Reshaping a nanobody against a VRR-NUC domain protein

The target was a VRR-NUC domain-containing protein from Bacillota: MSERKQVSRTSGKRSQAKGRAGELELCRLLQGYGYPVQPGEAVSYGSTPDLTGLDGVHIERKRGERQALYEWIEQAQRDSGKFKDGLPAIFWRKNRAPWLVCMTLENRIELYQRKKAEEIGKERSE

The starting nanobody, numbered sequentially along its chain: DVQLVESGGGLVQPGGSLRLSCAASESIFYKFLMAWYRQGPGEQRELVAVILSRSTTNYADSVKGRFTISRDNAKNMVYLLMSNLRPEDTAVYYCNRDRNGPWGQGTQVTVSS

Predicted starting complex, target first:
Amino acid sequence: MSERKQVSRTSGKRSQAKGRAGELELCRLLQGYGYPVQPGEAVSYGSTPDLTGLDGVHIERKRGERQALYEWIEQAQRDSGKFKDGLPAIFWRKNRAPWLVCMTLENRIELYQRKKAEEIGKERSE
Amino acid sequence: DVQLVESGGGLVQPGGSLRLSCAASESIFYKFLMAWYRQGPGEQRELVAVILSRSTTNYADSVKGRFTISRDNAKNMVYLLMSNLRPEDTAVYYCNRDRNGPWGQGTQVTVSS
Repeated sequence: MSERKQVSRTSGKRSQAKGRAGELELCRLLQGYGYPVQPGEAVSYGSTPDLTGLDGVHIERKRGERQALYEWIEQAQRDSGKFKDGLPAIFWRKNRAPWLVCMTLENRIELYQRKKAEEIGKERSE
Repeated sequence: DVQLVESGGGLVQPGGSLRLSCAASESIFYKFLMAWYRQGPGEQRELVAVILSRSTTNYADSVKGRFTISRDNAKNMVYLLMSNLRPEDTAVYYCNRDRNGPWGQGTQVTVSS
């Protein structure tokens, strides 16, 4: 049997690695759909969103096997107001499950109407 | 069943202002995005401004900074405040929620040079 050690700090590193891996997974997935999503940049002061580049949408990524949708929405609303980066949406998955997205009904309707307004504006011809 | 009635047009001098109104008969008007369009002589109808149900707005470049769209959901009204009017703003103005829906008679705006 090898002398490989699972040090006591492994659970903390695994938790951070799982969180970072989840952010990168979502980032790559959204890039695959053609959105210029990037991880947030490190800054000297304050904080940045975990992911940026989904136009009009504040991404609030959540991890874990248990949902807390209303608590998550409240946090996302605060963070969206702080960063001013779009309508709050929860992006969450369990292990081996599809990504789910949760928004308030009013914000989801706003997105539909924004898309309709763009379609109206683009369908004009000269 | 949906009736949209435009009003408020008229003859105005360049640099002047007008406020157009769009009255809707539907009780669920507040849930829809609404838009103003215009059609000048011999021209295609073009989008002027859009207002979403929660009052986010967007404008054609030609009117940005001069026109303001607003809504009063309690009265089922949409407005277009037009400022600093130019002769090229002369057109029949229509409100509508969908480019494919029925159009009203519109309201004529004439900006005399």

All structures and outcomes here came from computation, and no affinity was measured.

The first mutant combined L33F in the nanobody's CDR1 with V50M in CDR2. L33 had rested against the target's K116 and A117, and V50 against A117. The mutant was expected to be a much weaker binder than its parent, the best design so far. It had no reliable placement on the target, perhaps because two larger side chains crowded the same small alanine.

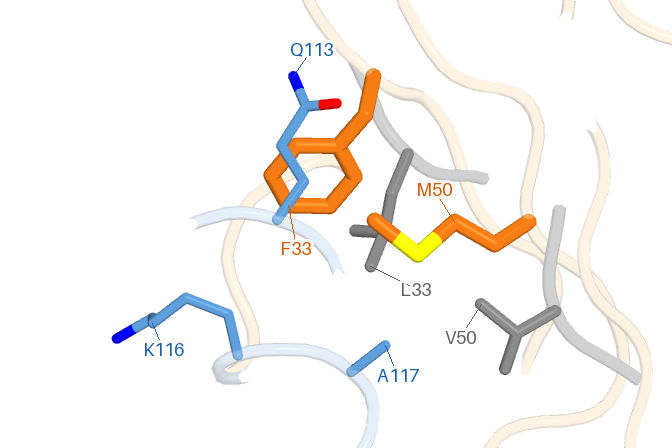
L33F and V50M near target Q113, K116 and A117, with old side chains gray, new ones orange and target residues blue. In every panel, a dashed line is a polar contact in that particular model; only those that persist from model to model count as bonds in the text.

Next, L33I was paired with L52S in CDR2, where the leucine had lain against target Q113 and R114. This mutant underperformed badly in silico, and its position was uncertain. Isoleucine branches closer to the backbone and serine offers little surface, so either could have loosened the fit.

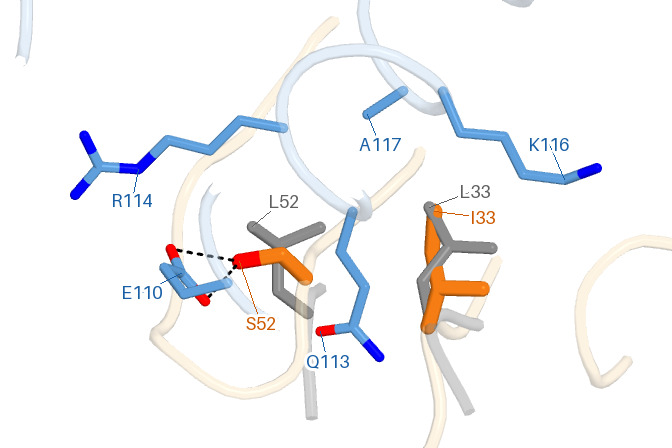
L33I and L52S beside target Q113, R114, K116 and A117.

L52Q and S53D changed that same leucine and its neighbor, a serine that had hydrogen-bonded to target Q113 through both side chain and backbone. Predicted binding was far weaker, with no dependable pose. The aspartate may have been repelled by the target's nearby E110.

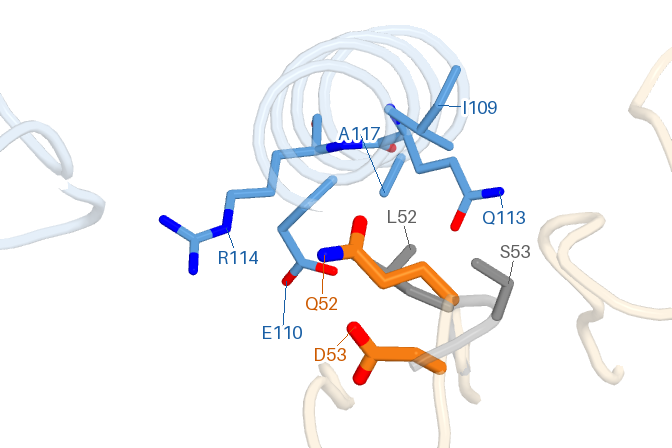
L52Q and S53D, overlaid on the parent's pose, near target E110, Q113 and R114.

T56N altered a CDR2 hydrogen bond partner of target E110, while D98R replaced a CDR3 aspartate that formed a salt bridge with target K116. The pair underperformed in silico and could not be placed with confidence. Setting a positive charge opposite the lysine was a plausible cause.

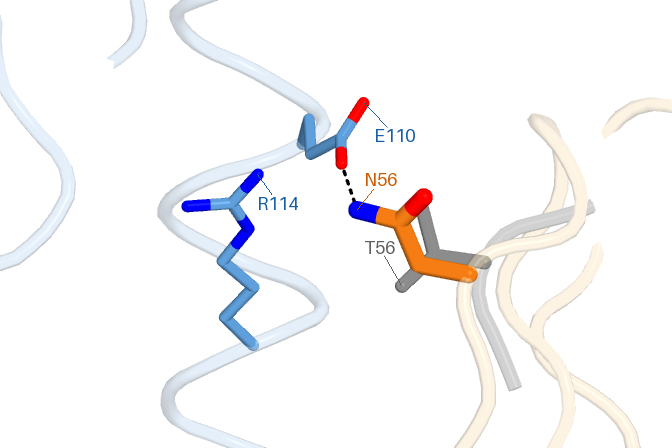
T56N beside target E110 and R114.

Another mutant joined L52T to T56Y, replacing the leucine against target Q113 and R114 and the threonine bonded to E110. It was expected to be a stronger binder and became the parent. In a shifted pose, T52 kept the leucine's contacts and hydrogen-bonded to E110, while Y56 lay along R114, A117 and E118 and hydrogen-bonded to E118. The nanobody's S53 and R54 also gained bonds to E110, although its Y37 left target I120 and its R99 stopped leaning on E123. A closer fit of CDR2 to this glutamate-rich helix probably outweighed those losses, but neither substitution could be credited alone.

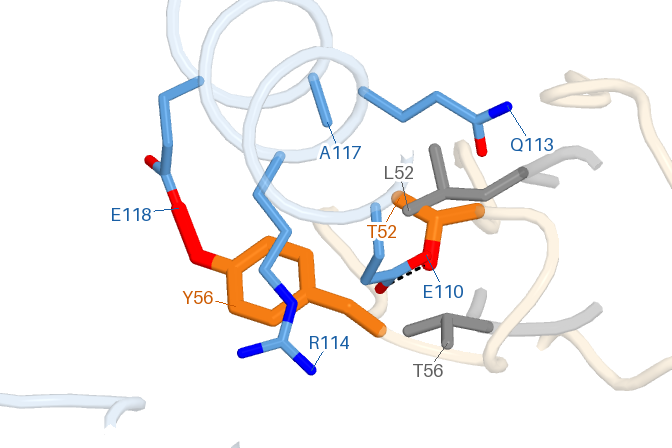
L52T and T56Y with target E110, Q113, R114, A117 and E118.

N58D changed a CDR2 asparagine that hydrogen-bonded to the backbone of target A117, and N100Y changed a CDR3 residue with no lasting target contact. The result was expected to be a weaker binder. Neither new side chain engaged the target consistently, and the nanobody's Y56 lost its hold on E118. Aspartate cannot donate the asparagine's hydrogen bond, and it may also have repelled E118.

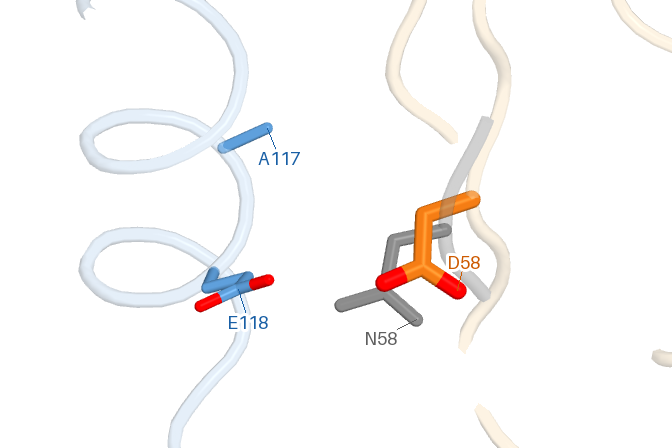
N58D near target A117 and E118.

T52H and R54Y came next. T52 had contacted target E110, Q113 and R114, and R54 had hydrogen-bonded to N107 and, through its backbone, to E110. In silico, the mutant fell far below the parent and had no clear pose. A histidine ring may have been too bulky for the threonine's place.

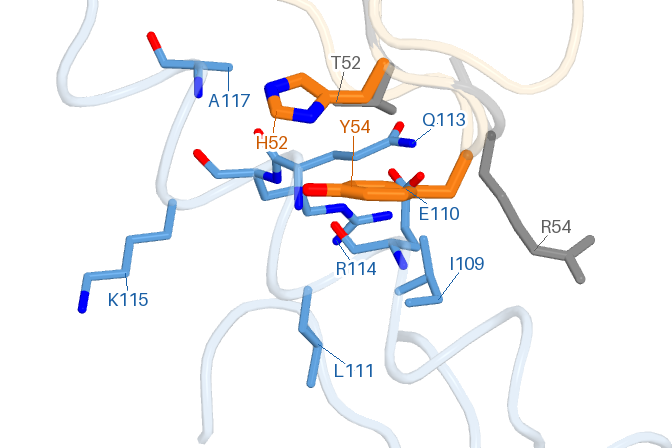
R54Y and T52H, overlaid on the parent's pose, near target E110, Q113 and R114.

L33P replaced a leucine now touching target Q113, and T52L restored the original residue in place of the threonine bonded to E110. This was expected to be a much weaker binder, and no trustworthy complex emerged. Leucine could not supply the threonine's hydrogen bond, and proline may have distorted the backbone at the end of CDR1.

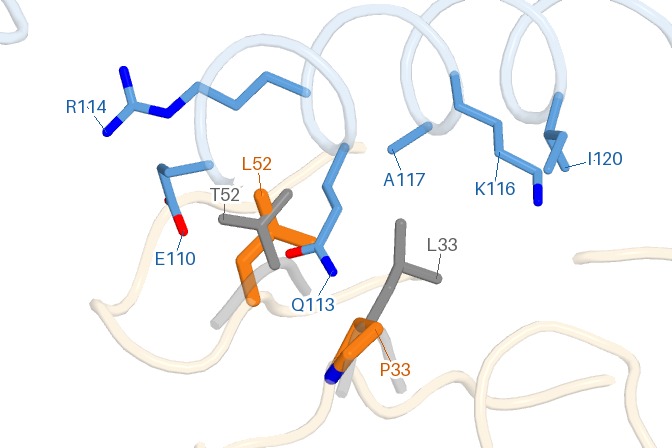
T52L and L33P with target E110, Q113, R114 and A117.

Y56I and N58L put aliphatic side chains where the tyrosine had covered target R114, A117 and E118 and the asparagine had bonded to the A117 backbone. The mutant underperformed in silico, with its placement in doubt. Losing the tyrosine's broad ring and its bond to E118 may have been the main cost.

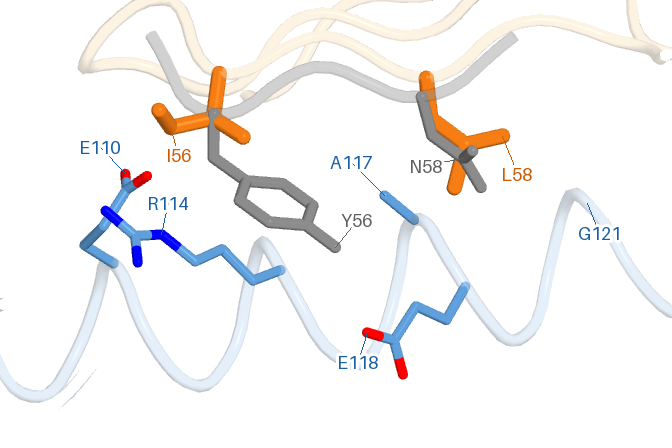
Y56I and N58L near target R114, A117 and E118.

T52D and S55D replaced the threonine bonded to target E110 and a CDR2 serine that only grazed it. Much weaker binding was predicted, without a settled pose. Adding two negative charges beside that glutamate probably caused repulsion.

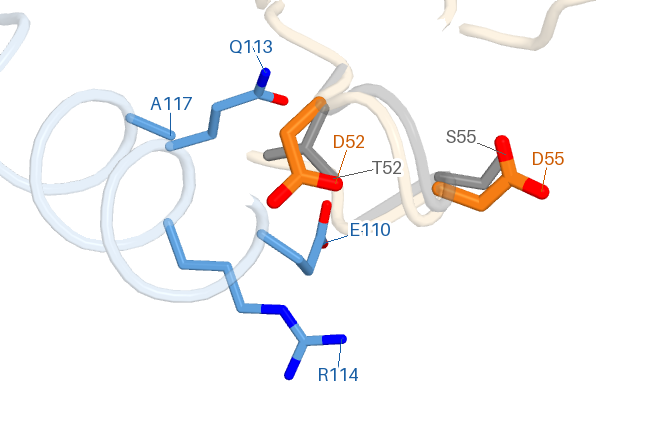
T52D and S55D, overlaid on the parent's pose, near target E110, Q113 and R114.

L33P returned alongside Y56N, changing the leucine on target Q113 and the tyrosine that reached E118. The combination underperformed by a wide margin in silico and could not be positioned reliably. Backbone strain from proline and the shorter reach of asparagine could both have contributed.

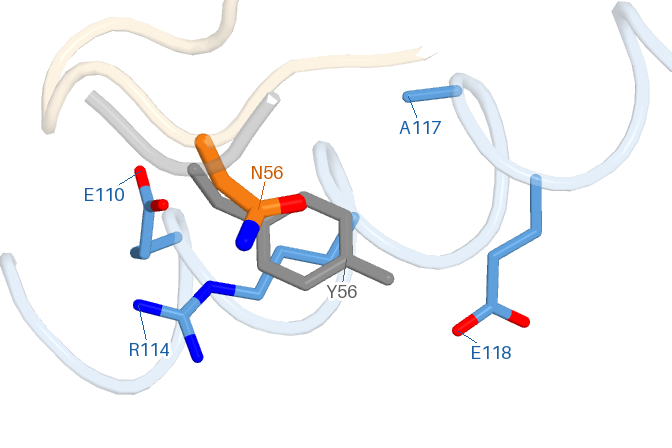
Y56N beside target R114, A117 and E118.

The same Y56N was then combined with S53R, at a serine that hydrogen-bonded to target E110 and Q113. The mutant was expected to be a weaker binder. R53 formed a salt bridge with E106, bonded to its backbone and stayed against Q113, but the serine's bond to E110 was gone and N56 touched only R114. The new contacts at E106 apparently did not make up for those lost.

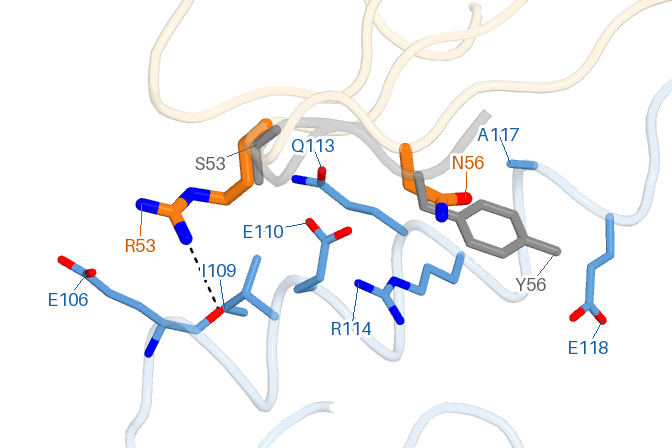
S53R and Y56N with target E106, E110, Q113, R114 and E118.

K31S changed a CDR1 lysine whose backbone bonded to target Q113, and N58V replaced the asparagine bonded to the A117 backbone. This mutant outperformed the parent in silico and took its place. S31 kept the backbone bond, and V58 nestled against A117 and E118. The nanobody's Y56 gave up A117, while its R99 gained a salt bridge with E123. A compact nonpolar side chain plausibly suited the surface around the alanine, although the serine's share was unknown.

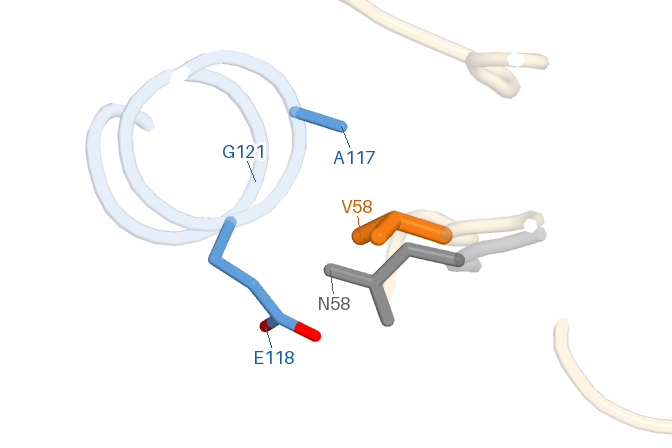
N58V near target A117, E118 and G121.

L33R was tried with Y56N. In the new parent, L33 touched target Q113, K116 and A117, and Y56 touched R114 and E118. The mutant was expected to be a far weaker binder and lacked a credible pose. Arginine beside K116 probably added charge repulsion to the loss of the tyrosine.

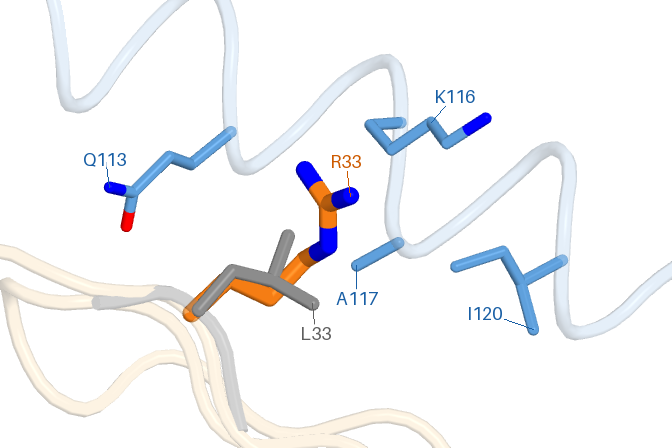
L33R, overlaid on the parent's pose, near target Q113, K116, A117 and I120.

S53M and R54L replaced the serine bonded to target E110 and Q113 and the arginine bonded to N107 and E110. Stronger binding was predicted, and both substitutions were carried forward. M53 spread across E106, I109, E110 and Q113, and L54 lay against E106 and E110. The backbone bonds to Q113 and E110 survived, though the nanobody's V50 and D98 lost contact with I120. Covering I109 and the carbon stems of the polar residues seemed to be worth more than the side-chain hydrogen bonds given up.

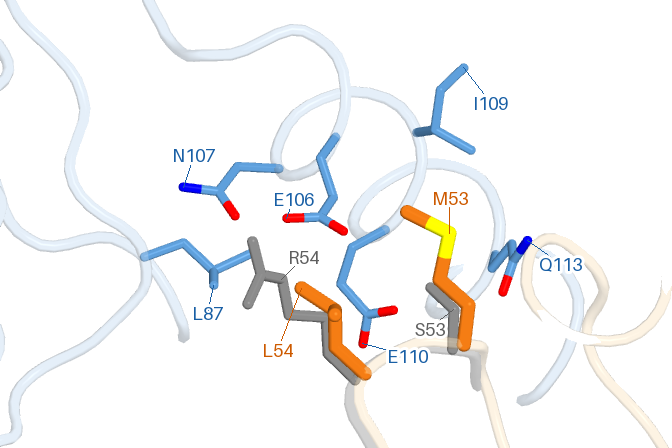
R54L and S53M with target E106, N107, I109, E110 and Q113.

L33M and L54P changed the leucine against target Q113, K116 and A117 and the one against E106 and E110. The mutant underperformed heavily in silico, with no convincing placement. Proline lacks the backbone NH that probably bonded to E110, and flexible methionine may have fitted less well than leucine.

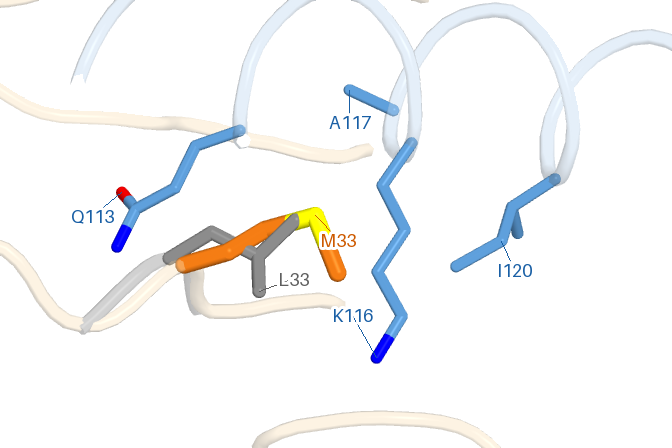
L33M near target Q113, K116, A117 and I120.

L54F enlarged the leucine on target E106 and E110, while D98G removed the salt bridge to K116. The mutant was expected to bind about as well as the parent, which was retained. F54 kept the leucine's contacts and also reached L87 and N107, whereas G98 only brushed K116 and I120. A gain may have offset a loss, or neither substitution may have mattered much.

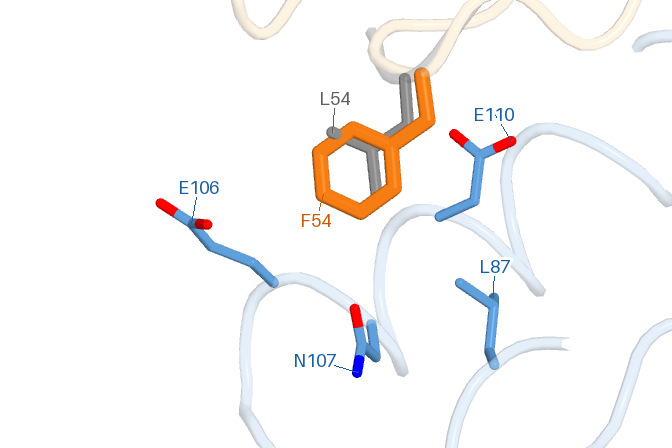
L54F with target L87, E106, N107 and E110.

The best design overall carried K31S, L52T, S53M, R54L, T56Y and N58V. It was expected to be a much stronger binder than the starting nanobody, although its modelled interface was only moderately confident.

Its sequence was: DVQLVESGGGLVQPGGSLRLSCAASESIFYSFLMAWYRQGPGEQRELVAVITMLSYTVYADSVKGRFTISRDNAKNMVYLLMSNLRPEDTAVYYCNRDRNGPWGQGTQVTVSS

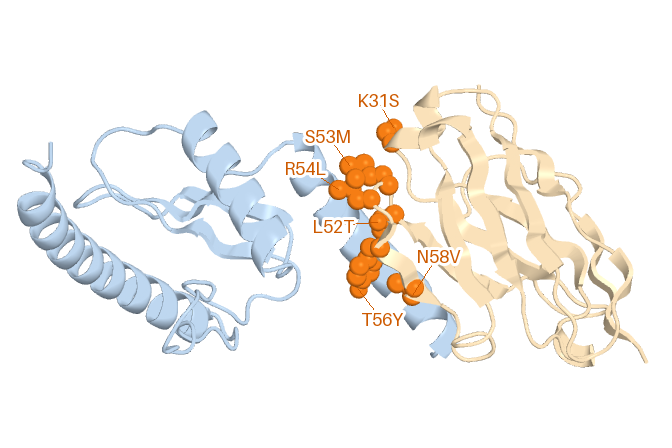
The final complex, with the target pale blue, the nanobody pale orange and side chains that differ from the start as orange spheres.

The predictions favored a binder that laid CDR2 along the target's helical surface from E106 to E118. On the nanobody, that meant threonine at 52 to bond with E110, nonpolar side chains at 53 and 54 with their backbones free to bond to Q113 and E110, tyrosine at 56 to reach E118, and a compact valine at 58 over A117. Leucine at 33 looked worth keeping against Q113, K116 and A117, since every mutant that changed it fared far worse, though each had a second substitution. Farther along, the nanobody's L47 covered I120, and its D98, R99 and E46 paired with the target's K116, E123 and R124, although the D98 bridge did not appear essential.

The predictions disfavored aspartates near the target's E110 and E118, arginine facing its K116, proline at nanobody positions 33 or 54, and smaller replacements for Y56. Because substitutions were always tested in pairs, these preferences remained inferences about the individual residues.